The target was a Knr4/Smi1-like domain-containing protein from Pseudomonas.

Target sequence: MIDGQWHGVSGASQEALARLREVAPQVLPEQYYQLLAFSNGGEGPLEVMPLILVLDSAQCAADPENIAFHEQTLPGLFVFGSNGVGDFMAFDLRGPAPPWPVVWFSAIEPQESIQVIAADFAQFMARVGKE

Starting minibinder sequence: MIETRTQTFKSGNISLTITNTVYIDDEDPNKREYSYVAILKLDEDTELEIKGEDYNVKHALIEIYKQLKDVFKGKKVEREPMTIVRRKR

Co-folded model of the target and the binder:
Amino acid sequence: MIDGQWHGVSGASQEALARLREVAPQVLPEQYYQLLAFSNGGEGPLEVMPLILVLDSAQCAADPENIAFHEQTLPGLFVFGSNGVGDFMAFDLRGPAPPWPVVWFSAIEPQESIQVIAADFAQFMARVGKE
Amino acid sequence: MIETRTQTFKSGNISLTITNTVYIDDEDPNKREYSYVAILKLDEDTELEIKGEDYNVKHALIEIYKQLKDVFKGKKVEREPMTIVRRKR
């Protein structure tokens, strides 16, 4: 799952994962759901910006108020985590088809700050747990 | 162990500093408690402070940014690199 440092919690229930699949605006990678089944939240370092992944729980990622806030902030992304302070991480769903890139952006200047972390979630996960 | 994460955003006289303090159990590194302080300085004499002790990191961040992000709207923002400081007991 994660080859490196991870500070995890209990995995998400199948009910929580089913709800997340239902509200996600696109089919997200299975590895994302597998990660949440392994650890419904938790955190670990990233060897690239923004340096820390604090993983949103399935319930938080699926929360309609959170989704609405992020959609108002920068449309077309699905936020799955943060660095615990000023930056969010998301699937970039603005393209025509998967694989969805993983991006980060600053909460304060979202449009001007957005940058690609990885071309897909598998490449992103390869950088988790490493400084 | 105590890990402190700090991020600062600046535009002219305005600055926003977010500090996330993580209290990590000595025996179980997966046991973590979080506290948050966001300080918005509008000028030399005007400062707003938001505090939270919230185990739900997502909820704390959204509450901070709902209140504060529009302060910087239309301004050029300098994002200082996040700093991480670790202190053993």

All structures, and every judgment that a mutation raised, lowered or preserved binding, were computed rather than measured.

The first mutant changed binder Asn20 to Glu, at a strand position that had only grazed target Gly84 and Val85. Put simply, the mutation was predicted to make the binder stick more tightly. Glu20 packed against Gly84, and binder Gln7 gained hydrogen bonds to target Asp87 and the Val85 backbone, although binder Val57 and Leu61 lost some packing. The longer side chain may have reached this target loop more easily. Glu20 was carried forward.

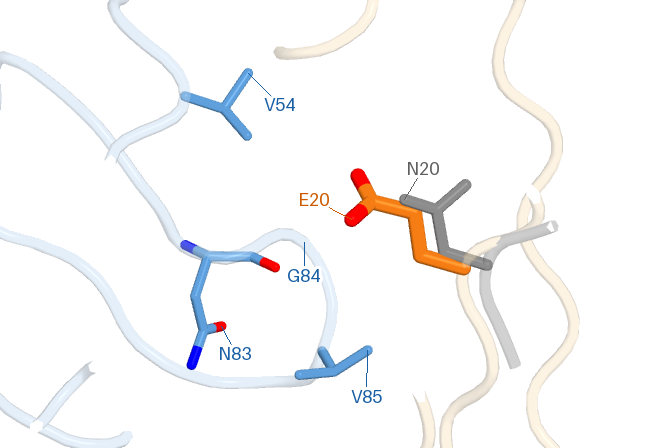
Binder Asn20 to Glu near target Gly84 and Val85, with the old side chain in gray, the new one in orange and target residues in blue. Each close-up shows one of several predicted models, with close polar atoms joined by dashes; the text goes by what most predictions agree on, which may be fewer bonds.

The next mutant combined Lys58 to Ser, Tyr65 to Leu and Met82 to Ile. On the binder helix, Lys58 had formed a salt bridge with target Asp56 and a hydrogen bond with His70, while Tyr65 had hydrogen-bonded to the Gly86 backbone and packed against Phe88 and Ala107. Loop residue Met82 had touched target Leu51, Ile52, Asn83 and Val85. Owing to these mutations, the modelled complex strengthened. Ser58 hydrogen-bonded to Asp56, Leu65 lay against Phe69, Phe88 and Ala107, and Ile82 met Met49, Leu51 and Val85. Binder Val57 and Leu61 also recovered packing. Smaller side chains may have seated the helix better, but no single mutation could be credited. All three were kept.

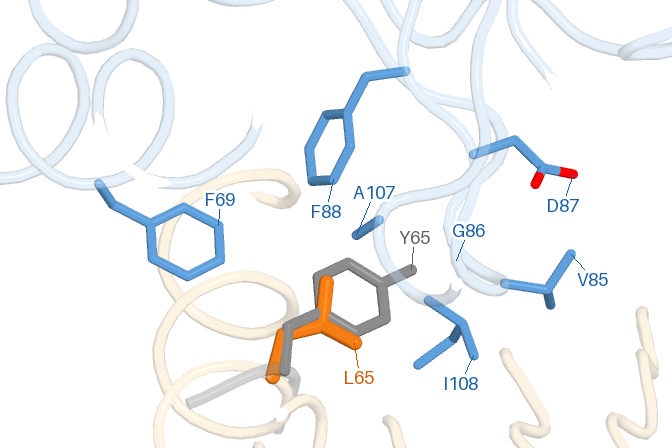
Binder Tyr65 to Leu among target Phe69, Gly86, Phe88 and Ala107.

Binder Arg5, on the first strand, had formed a salt bridge with target Glu43 and packed on Ile52, and was changed to Met. Predicted affinity decreased relative to the best design so far. Met5 touched target Ile52, Asn83 and Val85, while binder Glu20, Ile82 and Ile84 lost their packing on Gly84, Val85 and Ile52, respectively. The salt bridge was also gone, but the cost may have come from Met disturbing its neighbors. Arg5 was retained.

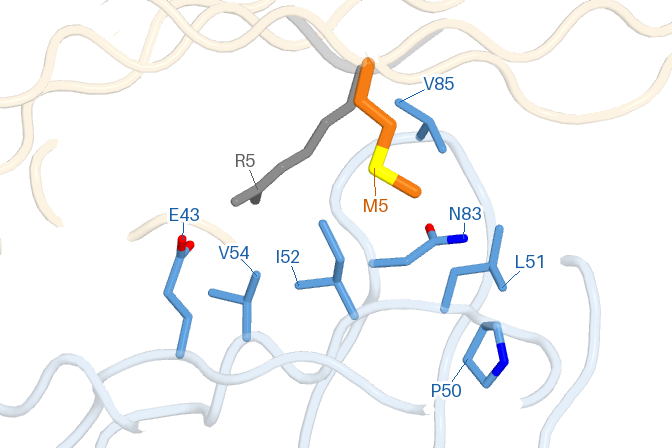
Binder Arg5 to Met near target Glu43, Ile52, Asn83 and Val85.

Pro29 to Leu, Asn56 to Arg and Lys66 to Glu were introduced together. The binder's loop residues Pro29 and Asn56 had brushed target His7 and packed on Cys60, respectively, and helical Lys66 had rested on Phe69. The mutant was expected to stick about as well as before. Leu29 and Arg56 made only glancing contact, and Glu66 still rested on Phe69, suggesting that this contact did not need a positive charge. Around target His7, lost hydrogen bonds from binder Asn30 and Arg32 may have been offset by new packing from Met1 and Ile24. None of the mutations was kept.

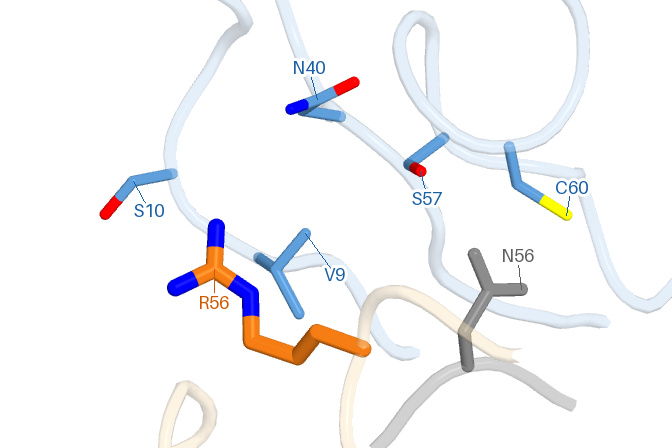
Binder Asn56 to Arg near target Val9, Asn40, Ser57 and Cys60.

Tyr34 to Arg replaced a binder strand residue that had hydrogen-bonded to and packed against target Glu43. The complex was predicted to remain about as stable. Arg34 formed a salt bridge with Glu43, apparently an even trade, perhaps because binder Arg5 and Arg32 already supplied positive charge there. Tyr34 stayed.

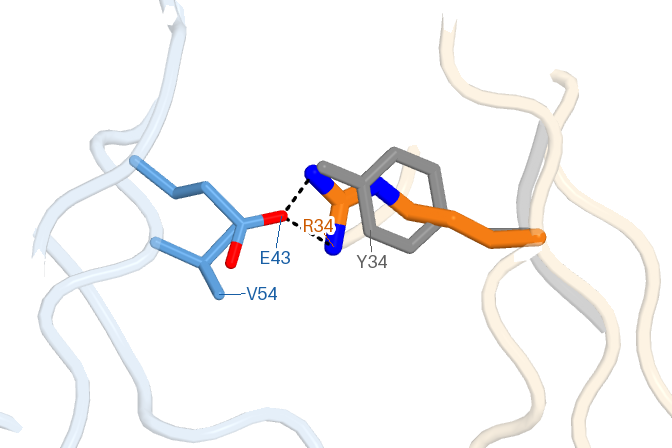
Binder Tyr34 to Arg beside target Glu43 and Val54.

Another mutant carried Glu20 to Gln, Ser58 back to Lys and Ile82 to Phe. These binder residues had, in turn, packed on target Gly84, hydrogen-bonded to Asp56, and nestled against Met49, Leu51 and Val85. Computed affinity fell sharply against the best design so far. Gln20 still met Gly84 and Lys58 regained its salt bridge with Asp56, but Phe82 lacked the Met49 contact, and binder Ile62 lost its packing on His70 and Phe88. The bulkier residues may have shifted the binder, although their effects could not be separated. The mutant was set aside.

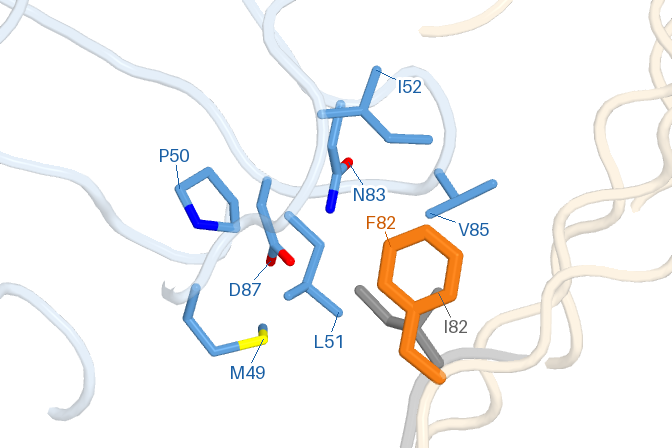
Binder Ile82 to Phe near target Met49, Leu51 and Val85.

Binder Pro29, in light contact with target His7, was next changed to Glu. This left the binder's predicted grip essentially unchanged. Glu29 likewise only skimmed His7, so the position was probably too peripheral to matter much. Pro29 was retained.

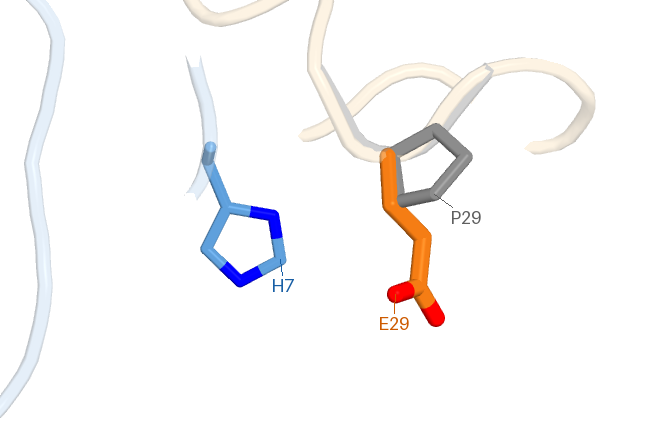
Binder Pro29 to Glu beside target His7.

Tyr36 to His altered a binder strand residue that had packed on target Gly84. With this mutation, the modelled complex grew stronger. His36 packed on the same glycine. Elsewhere, binder Ile62 lost contact with Phe88, and binder Glu63 no longer lay close to the like charge of target Glu65. A smaller ring or reduced repulsion may have helped, but the contacts gave no clear explanation. His36 joined the best design so far.

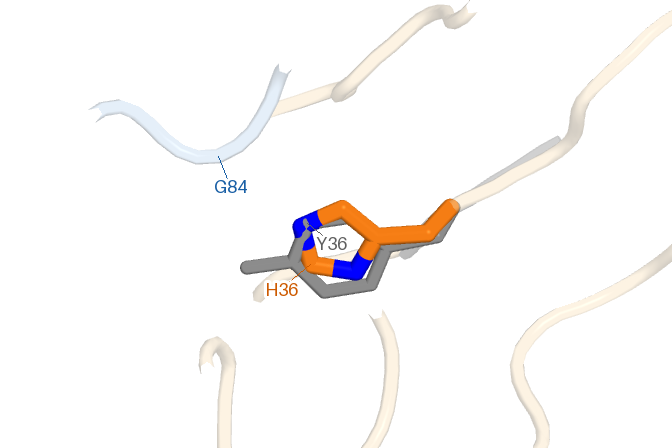
Binder Tyr36 to His beside target Gly84.

Binder Gln7, on the first strand, had packed on target Val85 and hydrogen-bonded to its backbone and to Asp87, and was replaced with Trp. Predicted affinity was maintained. Trp7 kept a hydrogen bond to Asp87 and spread across Val85, Gly86 and Ile108, but the bond to the Val85 backbone disappeared, as did the packing of binder Leu16 on Ile108. Binder His36 and Ser58 also rearranged their contacts. Gains and losses seemed to cancel, and Gln7 stayed.

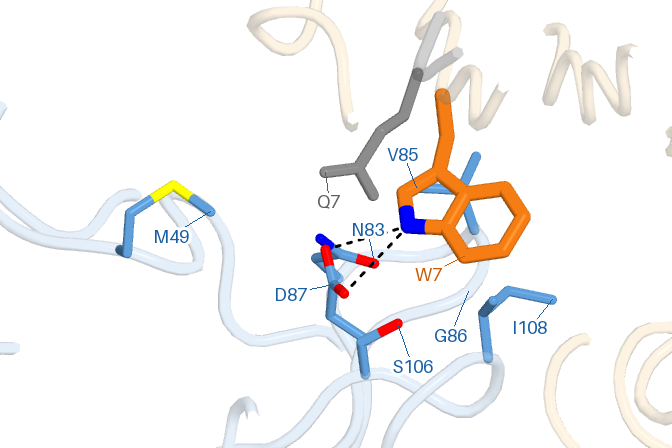
Binder Gln7 to Trp near target Val85, Gly86, Asp87 and Ile108.

Leu65 to Ile changed the binder helix where it had met target Phe69, Phe88 and Ala107. The mutant was predicted to stick just as before. Ile65 touched the same residues, suggesting that this hydrophobic patch accepted either branching pattern in a side chain of this size. Leu65 was retained.

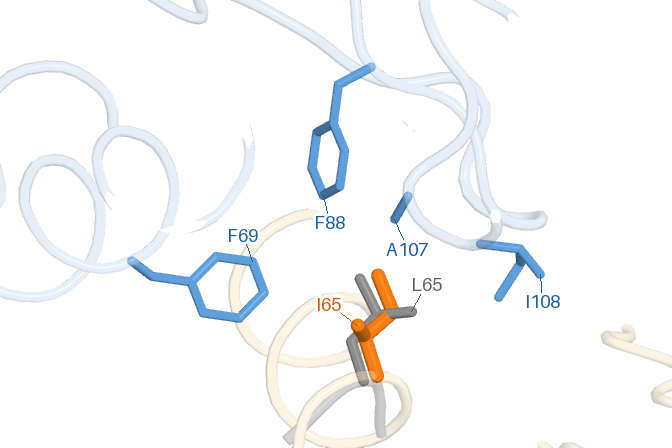
Binder Leu65 to Ile among target Phe69, Phe88 and Ala107.

Phe9 to Ala, Ile18 to Val and Ile62 to Asp were then combined. On the binder strands, Phe9 had packed on target Ile108 and Ile18 on Val85, while helical Ile62 had lain against Asn66, Phe69 and His70. Owing to these mutations, the computed complex weakened greatly. Ala9 and Val18 kept their partners but offered less nonpolar surface, and Asp62 scarcely reached the target helix. Reduced hydrophobic packing and a charge beside Phe69 were plausible causes, though none was isolated. The mutations were discarded.

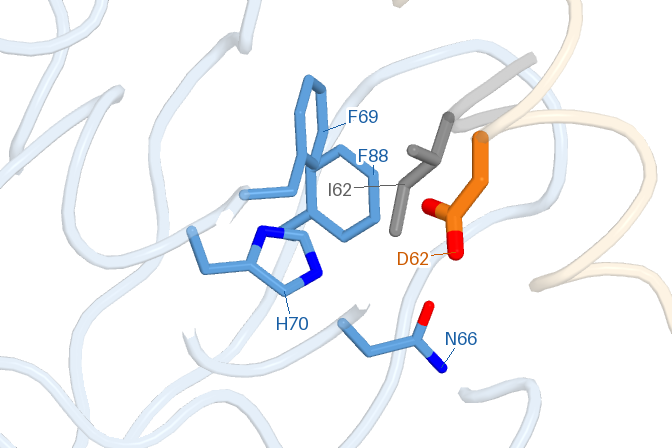
Binder Ile62 to Asp near target Asn66, Phe69 and His70.

A further mutant carried Gln7 to Tyr, Phe9 to Tyr and Phe72 to Arg. Binder Gln7 had hydrogen-bonded to target Asp87 and the Val85 backbone, and both phenylalanines, one on a strand and one in a loop, had packed on Ile108. Predicted affinity dropped far below that of the best design so far. The binder could not be placed reliably on the target, so no new contacts could be assigned. Because position 7 had tolerated Trp, a hydroxyl group and a charge in the nonpolar surroundings of Ile108 were the likelier, though unproven, causes. Nothing was carried forward.

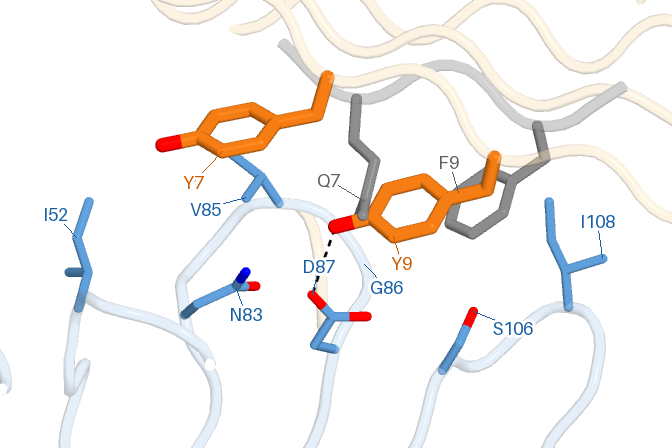
Binder Phe9 to Tyr and Gln7 to Tyr near target Val85, Asp87 and Ile108.

Glu20 to Thr, Ile62 to Gly and Phe72 to Met were made together. Binder Glu20 had packed on target Gly84, Ile62 on Asn66, Phe69 and His70, and Phe72 on Ile108. This binder was expected to stick much less tightly. Thr20 hydrogen-bonded to the Gly84 backbone and Met72 still met Ile108, but Gly62 made only faint contact with Phe69. Glycine removes side-chain packing and tends to destabilize helices, making it a likely contributor, although the other mutations could have shared the blame. None was kept.

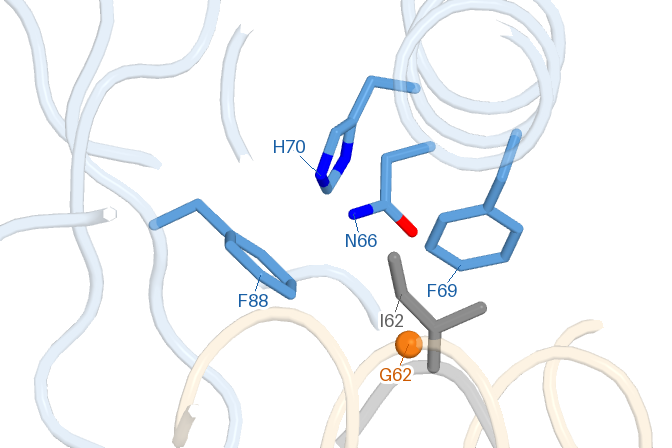
Binder Ile62 to Gly near target Asn66, Phe69 and His70.

Leu61 to Ala shortened a residue on the binder helix that had packed against target Gly84 and Phe88. The modelled complex weakened as a result. Ala61 lost Gly84 and hardly reached Phe88, probably leaving a gap that the larger hydrophobic side chain had filled. Leu61 was retained.

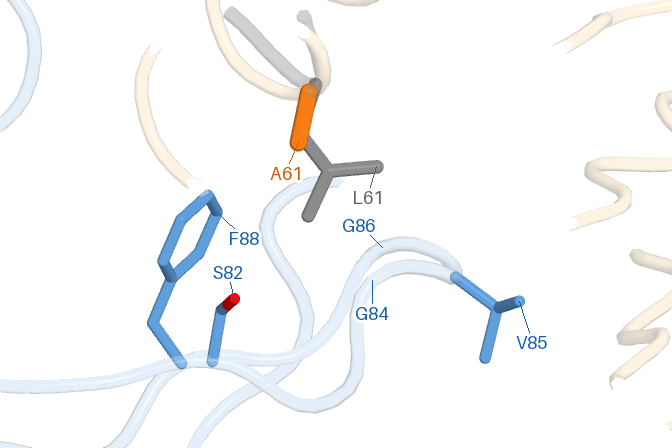
Binder Leu61 to Ala near target Gly84 and Phe88.

Binder Arg5, still paired with target Glu43 and packed on Ile52, was changed to Ile. Computed affinity held level with the best design so far. Ile5 packed on Ile52 and Val85 and, unlike Met5, left the contacts of binder Ile82 and Ile84 intact. The salt bridge thus appeared dispensable when a compact, branched side chain took its place. Arg5 stayed.

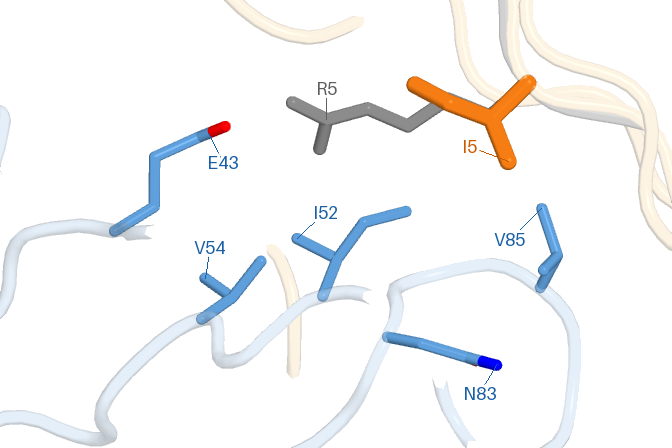
Binder Arg5 to Ile near target Glu43, Ile52 and Val85.

Val77 to His replaced a binder loop residue that had packed on target Ile108 and Glu109. The mutation was predicted to loosen the binder's hold. His77 touched the same residues, so the contacts did not explain the decline, though a larger, more polar ring may have suited Ile108 less well. Val77 was retained.

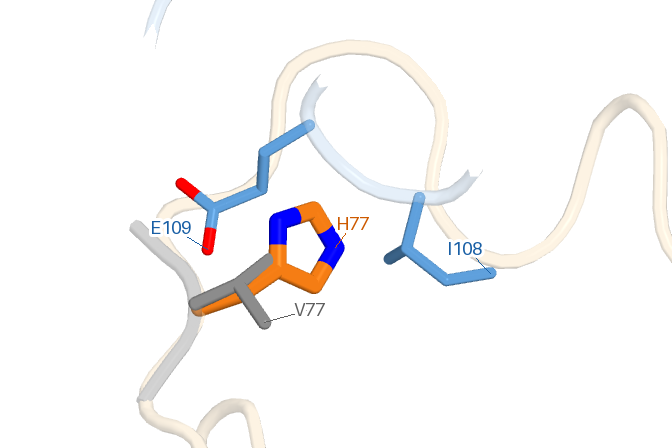
Binder Val77 to His beside target Ile108 and Glu109.

The best design overall carried Asn20 to Glu, Tyr36 to His, Lys58 to Ser, Tyr65 to Leu and Met82 to Ile. Its interface was modelled with confidence, and it was predicted to bind far better than the starting design.

Final minibinder sequence: MIETRTQTFKSGNISLTITETVYIDDEDPNKREYSHVAILKLDEDTELEIKGEDYNVSHALIEILKQLKDVFKGKKVEREPITIVRRKR

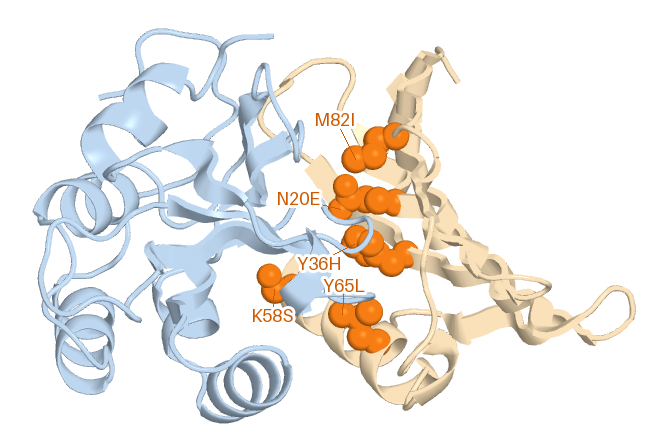
The final complex, with the target in pale blue, the binder in pale orange and side chains that differ from the start as orange spheres.

The predictions favored a binder that covered the target's nonpolar patches with well-fitted hydrophobic side chains. On the binder helix, these were Leu61 against target Gly84 and Phe88, Ile62 against Phe69 and its neighbors, and Leu or Ile at position 65 against Phe69, Phe88 and Ala107. Binder Phe9, Leu16, Phe72 and Val77 surrounded target Ile108, while Ile18 and Ile82 covered Val85. Beside target Gly84, Glu was favored over Asn at binder position 20, and His over Tyr at position 36.

Polar contacts completed the favored interface, with binder Ser58 meeting target Asp56, Gln7 and Arg79 meeting Asp87, and Arg32 meeting His7 and Glu43. Some were exchangeable, since Ile at position 5, Trp at 7 and Arg at 34 were each tolerated, and additional salt bridges brought no evident benefit. The predictions argued against Ala at binder position 61, Met at 5 and His at 77. Less certainly, because the evidence came from combined mutations, they disfavored Asp or Gly at 62, bulkier residues at 58 and 82, and smaller or more polar replacements for the phenylalanines around target Ile108.